# Reading mutations in a minibinder against UspA

The target is the universal stress protein UspA from Haloferax.

Target sequence: MYHTVLVPTDGSARSRAAARRAIDLAGVYGASIHALAVIDTADLGLWTASDVPVERVQASLRDDAEMAVEEVASLAADAGVPCETAVRIGVPYREILDATAEADADLVVMATHGRTGLEHAVLGSTTERVVRLSDVAVLTVRE

Starting binder sequence: EPFRIYVFDEDDDEEGDIDEWFELIGEYVDNESSYYKKAEKEYDELGLKPGEKPWFKYKKKKVMVEPSEEAIKALQ

Modelled complex:
């Protein structure tokens, strides 16, 4: 039986599909959702060759991250499932693992991300790292 | 059998290249294996759908669960 389900989201259709599955499971077990968006520090680094102020890039990325977790929270609310949201800055897989531990989550639900669209399931680099390194169960969901 | 269970050796992590980790073929185990019995205990009630795979750590190895082709065909 699960009590807290960590749901990473980047606002994509694939992450929404994973979030819906996580919410279904949480409803069955009476668990709560911890929705997490990570602002990837690699995305912040792209501005180093740009004349755009770093503060504007950070604000835009934060707006995007907040919208992504609020979308999951809205889906959870529609289903009557408690949900907390968080936005972190860092390396996505590390922040996911750290948030899992800090939230005392006992399940992570993530989308698979096919790099080539082949018939076999190819995990995205973040999902691969979380799967490999997590001490907590991970459910990977294909759209 | 409702599941296919694959076991991966985590000791082969010397290079630190996570992408290479997923190129290793997990060993299939049958329903008498302790790995299968553990997965059955943990995930029997999930009603796994095609494309859904739980991953968990057991006996210092990573274990992956997916619906068997027999289970998928029975739902069609």
């Amino acid at each position: 039986m699960y009590h807290t389900v960590l749901v990473p989201t980047d606002g994509s259709a694939r992450s929404r599909a994973a979030a819906r599955r996580a919410i279904d499971l949480a409803g069955v077990y009476g668990a709560s959702i911890h929705a997490l968006a990570v602002i990837d520090t690699a995305d912040l680094g792209l501005w180093t060759a740009s004349d755009v102020p770093v503060e504007r890039v950070q604000a835009s990325l934060r707006d995007d991250a907040e919208m992504a977790v609020e979308e999951v929270a809205s889906l959870a609310a529609d289903a009557g499932v408690p949900c907390e949201t968080a936005v972190r800055i860092g390396v996505p897989y590390r922040e996911i693992l750290d948030a899992t531990a800090e939230a005392d989550a006992d399940l992570v639900v993530m989308a698979t991300h096919g790099r080539t669209g082949l018939e076999h399931a190819v995990l995205g680099s973040t999902t691969e790292r979380v799967v490999r390194l997590s001490d907590v169960a991970v459910l990977t969901v294909r759209e | 059998e409702p599941f296919r269970i694959y076991v991966f050796d985590e000791d082969d992590d010397e290079e630190g290249d996570i992408d290479e980790w997923f190129e290793l073929i997990g060993e299939y185990v049958d329903n008498e294996s302790s790995y299968y019995k553990k997965a059955e205990k943990e995930y029997d009630e999930l009603g796994l759908k095609p494309g859904e795979k739980p991953w968990f750590k057991y006996k210092k190895k990573k274990v992956m669960v997916e619906p068997s082709e027999e289970a998928i065909k029975a739902l069609q």

All structures and binding effects described here were computed, not measured.

## 1. G16E+W55F

With G16E+W55F, the binder was predicted to bind less strongly than the reference, meaning the best design so far, here the starting one. The binder's loop residue Gly16 had only grazed target Arg132. Its Trp55, on the second strand, had rested against target Val131 and Thr140, hydrogen-bonded to Thr140, and paired its backbone with Val138.

The mutant could not be placed reliably on the target. Phenylalanine is smaller than tryptophan and lacks its ring NH, which may have mattered, but either mutation could have been responsible. Neither was kept.

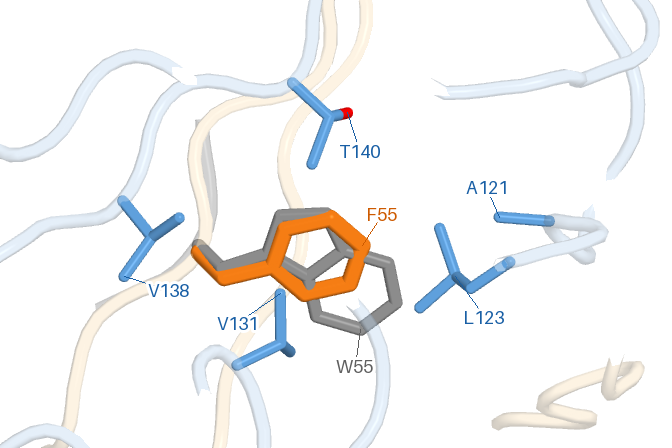
W55F near target Val131, Val138 and Thr140, with the old side chain gray, the new one orange and target residues blue. Throughout, dashed lines are the polar contacts of just the one model drawn; some don't hold up in repeat predictions, and the text doesn't count them.

## 2. G16L

Next came G16L, and predicted affinity improved. Where the binder's glycine had brushed target Arg132, Leu16 formed a backbone hydrogen bond to it. Leucine allows fewer backbone conformations than glycine, so it may have settled the loop in a useful shape. This mutant became the reference.

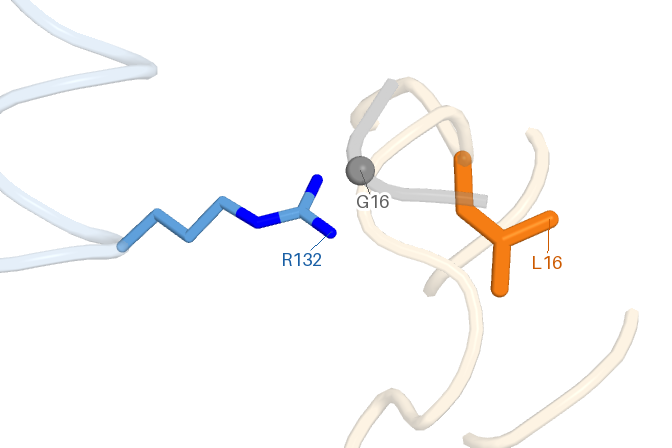
G16L beside target Arg132, with the old binder laid onto the new pose.

## 3. E15Q+K53Y

Bearing E15Q+K53Y, the binder was expected to bind with about the same strength. Its loop residue Glu15 had scarcely reached target Arg132, and Gln15 made no lasting contact. On the binder's second strand, Tyr53 preserved the backbone hydrogen bonds from Lys53 to target Thr140. Such bonds need no particular side chain, which probably explained the tolerance. The reference was unchanged.

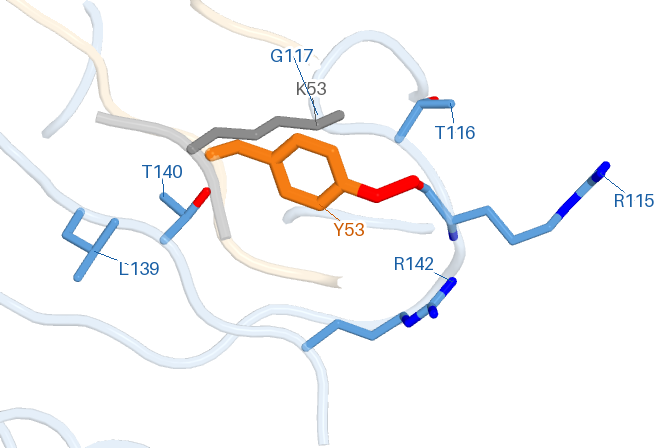
K53Y near target Leu139, Thr140 and Arg142.

## 4. E52K+P54E

Applied to the reference, E52K+P54E strongly disfavored binding in the prediction. The binder's loop residue Glu52 had formed a salt bridge with target Arg21 and touched Val141, while its strand residue Pro54 had lain against target Leu139.

No dependable complex emerged. Lysine would bring a positive charge toward an arginine, and glutamate would put a charge beside a hydrophobic leucine. Both were plausible causes, and the pair was discarded.

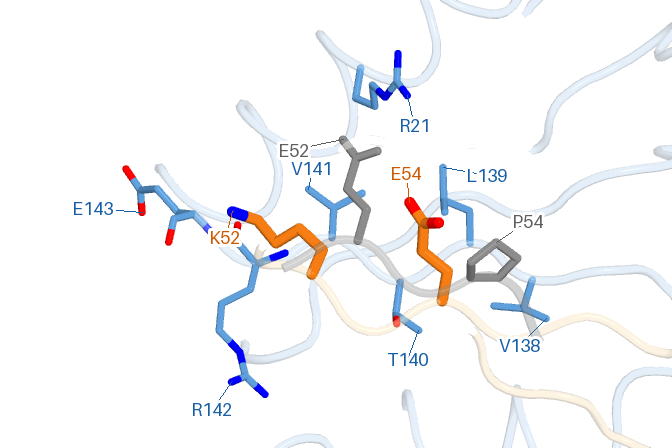
E52K+P54E near target Arg21, Leu139 and Val141, laid onto the earlier pose.

## 5. D17F

With D17F, the binder was predicted to bind much less strongly, and its position on the target became uncertain. Binder Asp17 had made only glancing contact with target Glu128, too little to explain the loss. Aspartate just before a helix often caps it, so phenylalanine may have disturbed the start of the binder's first helix. Asp17 stayed.

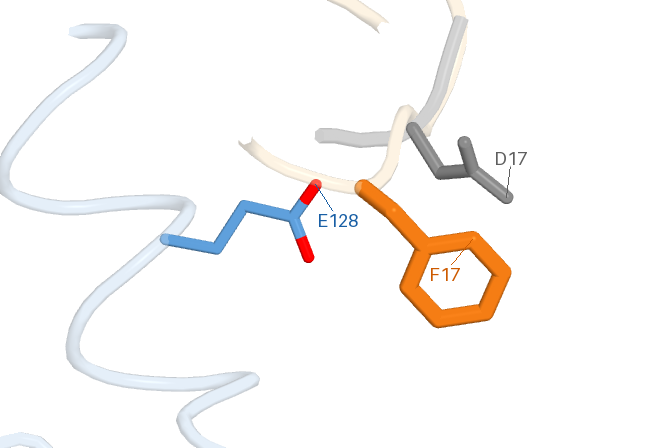
D17F beside target Glu128, laid onto the earlier pose.

## 6. K62Q

For K62Q, computed affinity worsened sharply. Lys62, on the binder's third strand, had hydrogen-bonded to the backbone of target Val131 and Ser134 and leaned against Arg132. The mutant had no trustworthy bound arrangement. Glutamine may have been too short to keep lysine's bonds and too polar to compensate through hydrophobic contact. It was not kept.

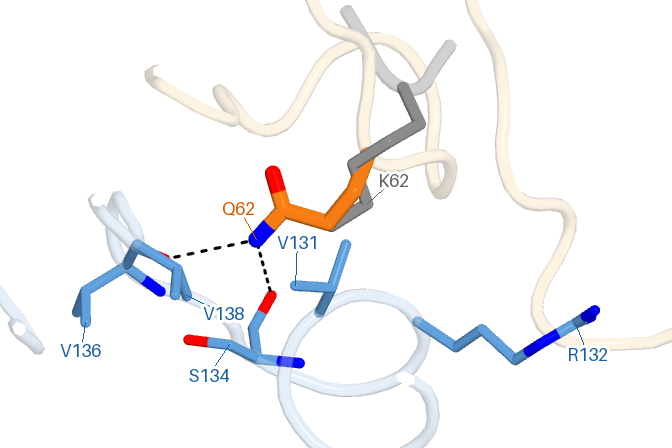
K62Q near target Val131, Arg132 and Ser134.

## 7. W55F+K57N

Bearing W55F+K57N, the binder was expected to bind far more weakly. Both positions lay on its second strand, where Trp55 had contacted target Val131, Val138 and Thr140, and Lys57 had formed a salt bridge with target Asp135. The mutations removed the indole ring and the charge together, and no reliable complex was found. Phe55 had now appeared in two weakened mutants, though never alone. Both mutations were dropped.

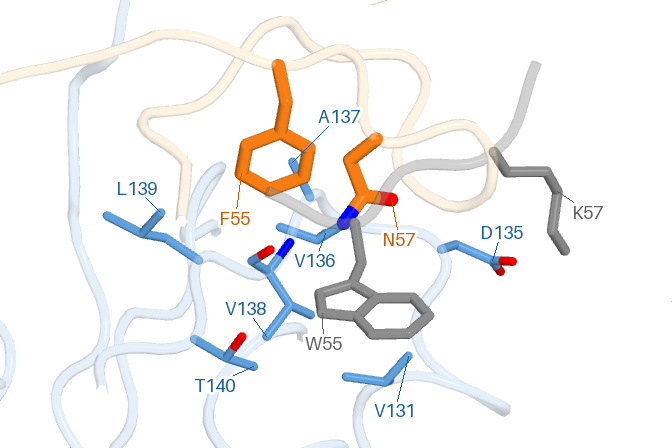
W55F+K57N near target Val131, Asp135 and Thr140, laid onto the earlier pose.

## 8. W55N

Applied alone, W55N strongly disfavored modelled binding and left the binder's placement unresolved. This isolated the importance of binder Trp55. Asparagine can donate a hydrogen bond, but it cannot cover target Val131 and Thr140 as a broad ring does. Together with the phenylalanine mutants, this suggested that the site needed tryptophan's size and shape. Trp55 was retained.

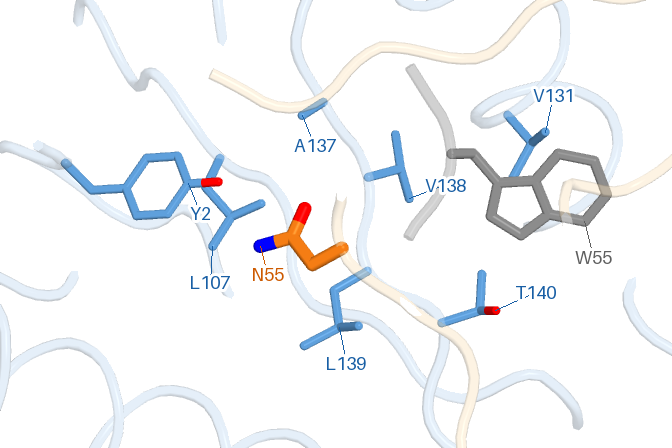
W55N near target Val131, Val138 and Thr140, laid onto the earlier pose.

## 9. P54V

With P54V, the binder was predicted to bind much more strongly. Its Pro54 had sat against target Leu139, whereas Val54 only lightly touched Ala137, Val138 and Leu139.

The gains appeared along the binder's second helix. Glu42 hydrogen-bonded to target Tyr2, Leu46 settled against that same tyrosine, and the Glu45 backbone bonded to target Tyr29. Binder Gly51 lost its backbone bond with target Arg142. Valine suits a β-strand, while proline restricts the backbone and lacks an amide hydrogen, so a more regular strand may have reseated the binder. This mutant became the reference.

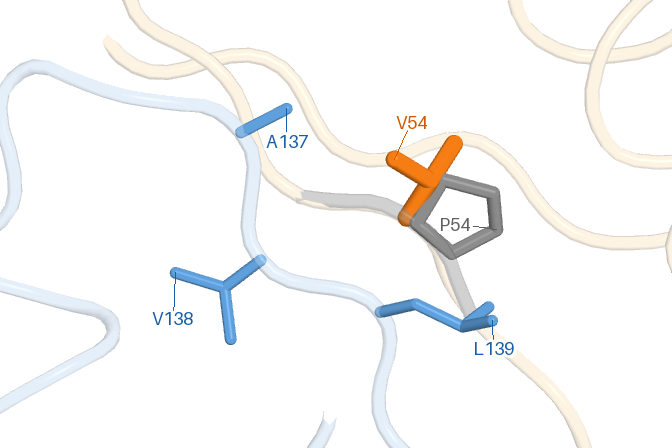
P54V beside target Ala137, Val138 and Leu139.

## 10. E14Y+G51N

With E14Y+G51N, predicted affinity was roughly maintained. The binder's loop residue Tyr14 skimmed target Arg132, as Glu14 had. In another binder loop, Asn51 lay against target Arg142 and restored the backbone bond there, and neighboring Glu52 gained contact with target Val141. These additions brought no clear benefit, and the reference stood.

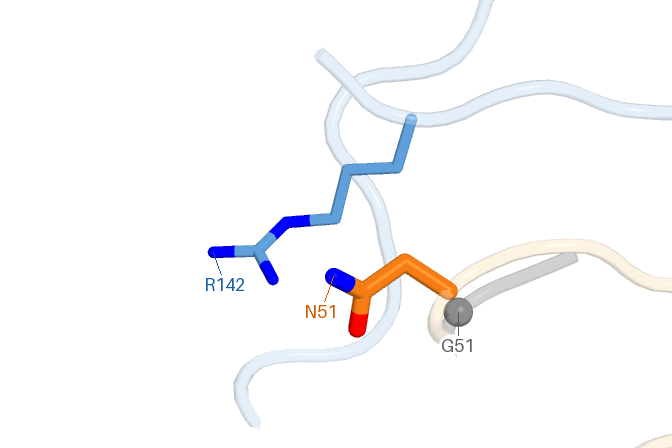
G51N beside target Arg142.

## 11. K53E

Bearing K53E, the binder had essentially unchanged computed binding strength. Its Glu53 kept the backbone bonds to target Thr140 and added a hydrogen bond to the backbone of Ala121. Meanwhile, binder Trp55 lost its side-chain bond to Thr140 and its packing against target Val138. Gains and losses may have cancelled, and the mutation was not adopted.

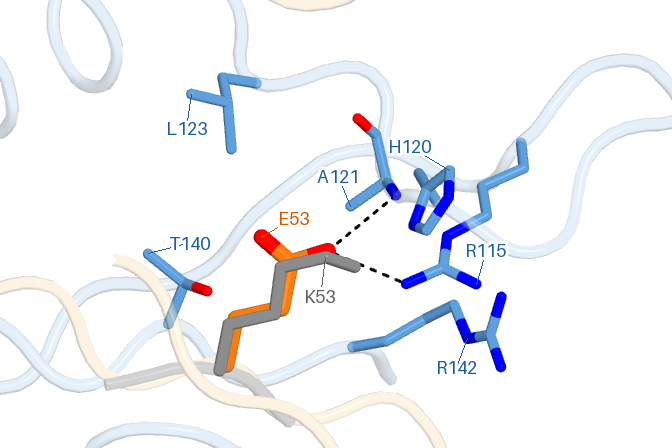
K53E near target Ala121, Thr140 and Arg142.

## 12. E14Y+K53E

Applied together, E14Y+K53E were about neutral for predicted binding. Binder Tyr14 remained at the fringe of target Arg132, and Glu53 held the backbone bonds to target Thr140. The binder's Tyr6 gained contact with target His120, and its Trp55 with Leu123. Trp55 again gave up its Val138 packing and Thr140 hydrogen bond, suggesting that this bond was not its essential contribution. Neither mutation was kept.

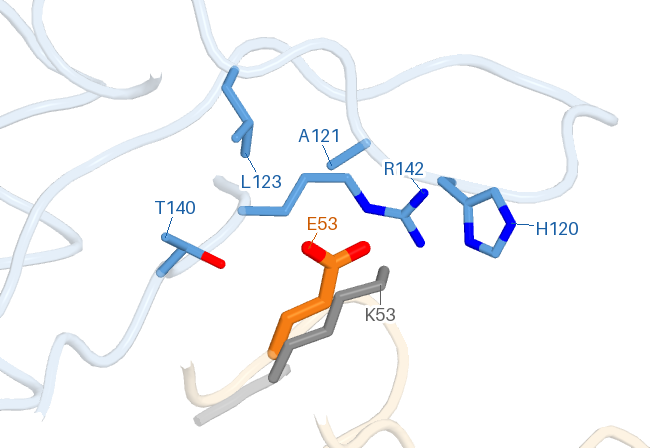
K53E near target His120, Leu123 and Thr140.

## 13. F56E

With F56E, the binder was predicted to bind far less strongly, and no convincing complex formed in the model. Phe56, on the binder's second strand, had covered target Ala137. Glutamate would put a charge against that nonpolar side chain and might also destabilize the binder's own sheet. Phe56 stayed.

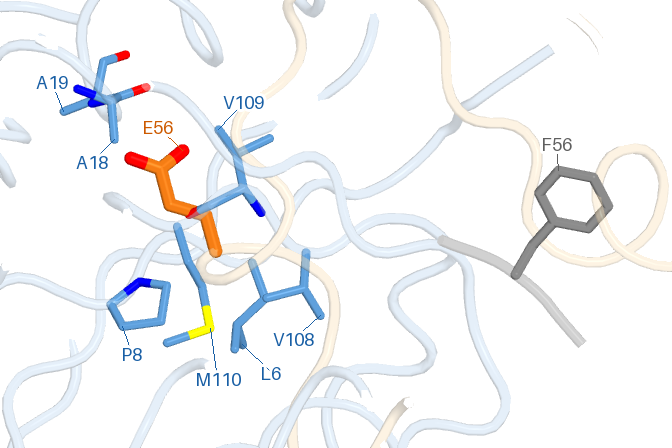
F56E with target Ala18, Val108 and Met110, laid onto the earlier pose.

## 14. E45D+K62L

For E45D+K62L, computed affinity improved. On the binder's second helix, the shorter Asp45 lost glutamate's hydrogen bond to the backbone of target Met1 but kept the backbone bond to Tyr29. Binder Leu62 exchanged lysine's hydrogen bonds and Arg132 contact for hydrophobic contact with target Val131.

Elsewhere, binder Leu46 reached target Leu107, and Trp55 reached Leu123. Binder Lys57 traded its salt bridge with target Asp135 for a bond to the Arg132 backbone. Leucine may have supplied nonpolar packing at position 62 that glutamine could not, although the gain belonged to the pair. Both mutations entered the reference.

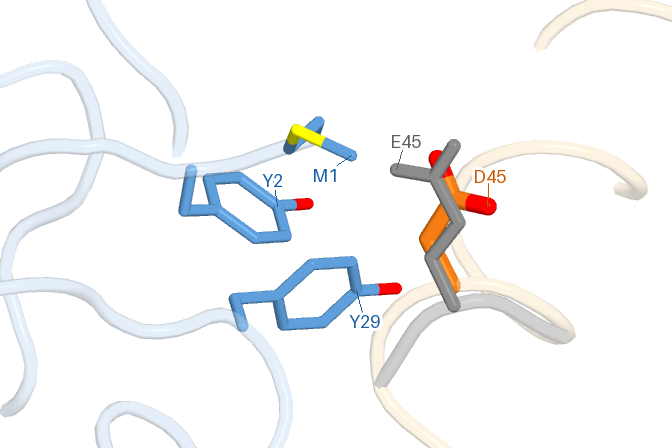
E45D near target Met1, Tyr2 and Tyr29.

## 15. G51N

Bearing G51N alone, the binder was expected to bind about as strongly as the reference. Its Gly51 had only grazed target Thr140 and Arg142. Asn51 again rested against Arg142 and bonded to its backbone, while binder Glu52 gained contact with target Val141. Extra contacts at this loop seemed to add little, and glycine stayed.

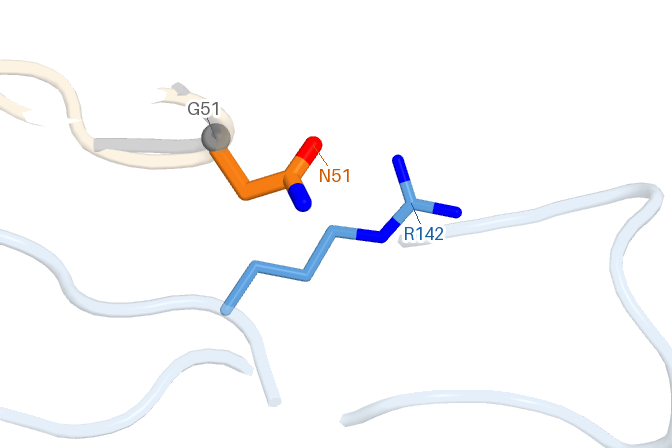
G51N next to target Arg142.

## 16. E14N

Applied to the reference, E14N left modelled binding much the same. Binder residue 14 made only faint contact with target Arg132 before and after. Its tolerance of glutamate, tyrosine and asparagine suggested a peripheral role. The reference was unchanged.

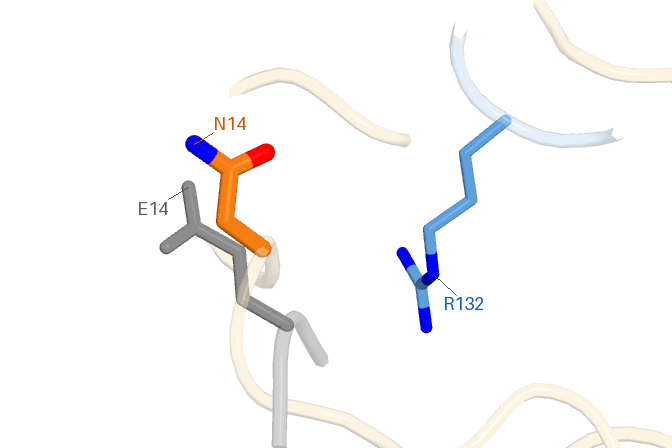
E14N beside target Arg132.

## 17. D45E+K53E

With D45E+K53E, the binder was predicted to bind about as strongly as before. Its Glu45 recovered the bond to the backbone of target Met1, and its Glu53 added a side-chain bond to target Thr140 alongside the backbone ones. Binder Phe22 and Glu66 gained contacts with target His120, but binder Glu69 approached the like-charged target Glu119, and Trp55 lost its packing against target Val138.

Undoing E45D at no apparent cost hinted that Leu62 had driven the earlier gain, though K53E clouded the comparison. Neither mutation was adopted.

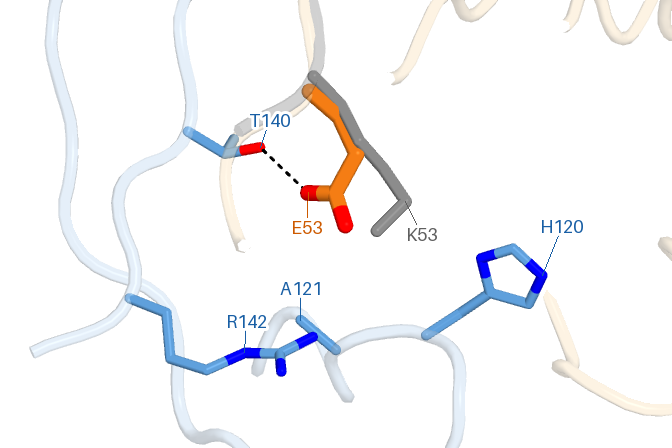
K53E near target His120, Ala121 and Thr140.

## What the target wants from a binder

The best design was mutant 14, carrying G16L+E45D+P54V+K62L. It was predicted to bind far better than the starting design, with a confidently modelled interface.

Final binder sequence: EPFRIYVFDEDDDEELDIDEWFELIGEYVDNESSYYKKAEKEYDDLGLKPGEKVWFKYKKKLVMVEPSEEAIKALQ

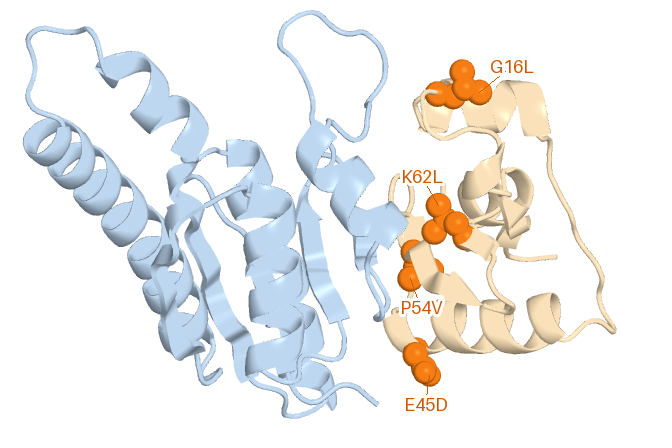
The whole final complex, with the target pale blue, the binder pale orange and the side chains that differ from the start as orange spheres.

The predictions favored a binder strand that paired with the target backbone at Val138 and Thr140. Along it, they favored valine over proline at 54, tryptophan at 55 against target Leu123, Val131, Val138 and Thr140, and phenylalanine at 56 over target Ala137. Position 53 contributed mainly its backbone and accepted varied side chains.

Around that strand, the favored binder had Leu16 bonding through its backbone to target Arg132, Leu62 against target Val131, and Glu52 paired with target Arg21. Its second helix offered Glu42 to target Tyr2, and Leu46 to Tyr2, Leu25 and Leu107, although neither binder position was mutated.

The predictions disfavored shrinking binder Trp55, placing glutamate at 56, glutamine at 62 or phenylalanine at 17, and combining lysine at 52 with glutamate at 54. The changes tried at binder positions 14, 15 and 51 made little computed difference, even when they added contacts.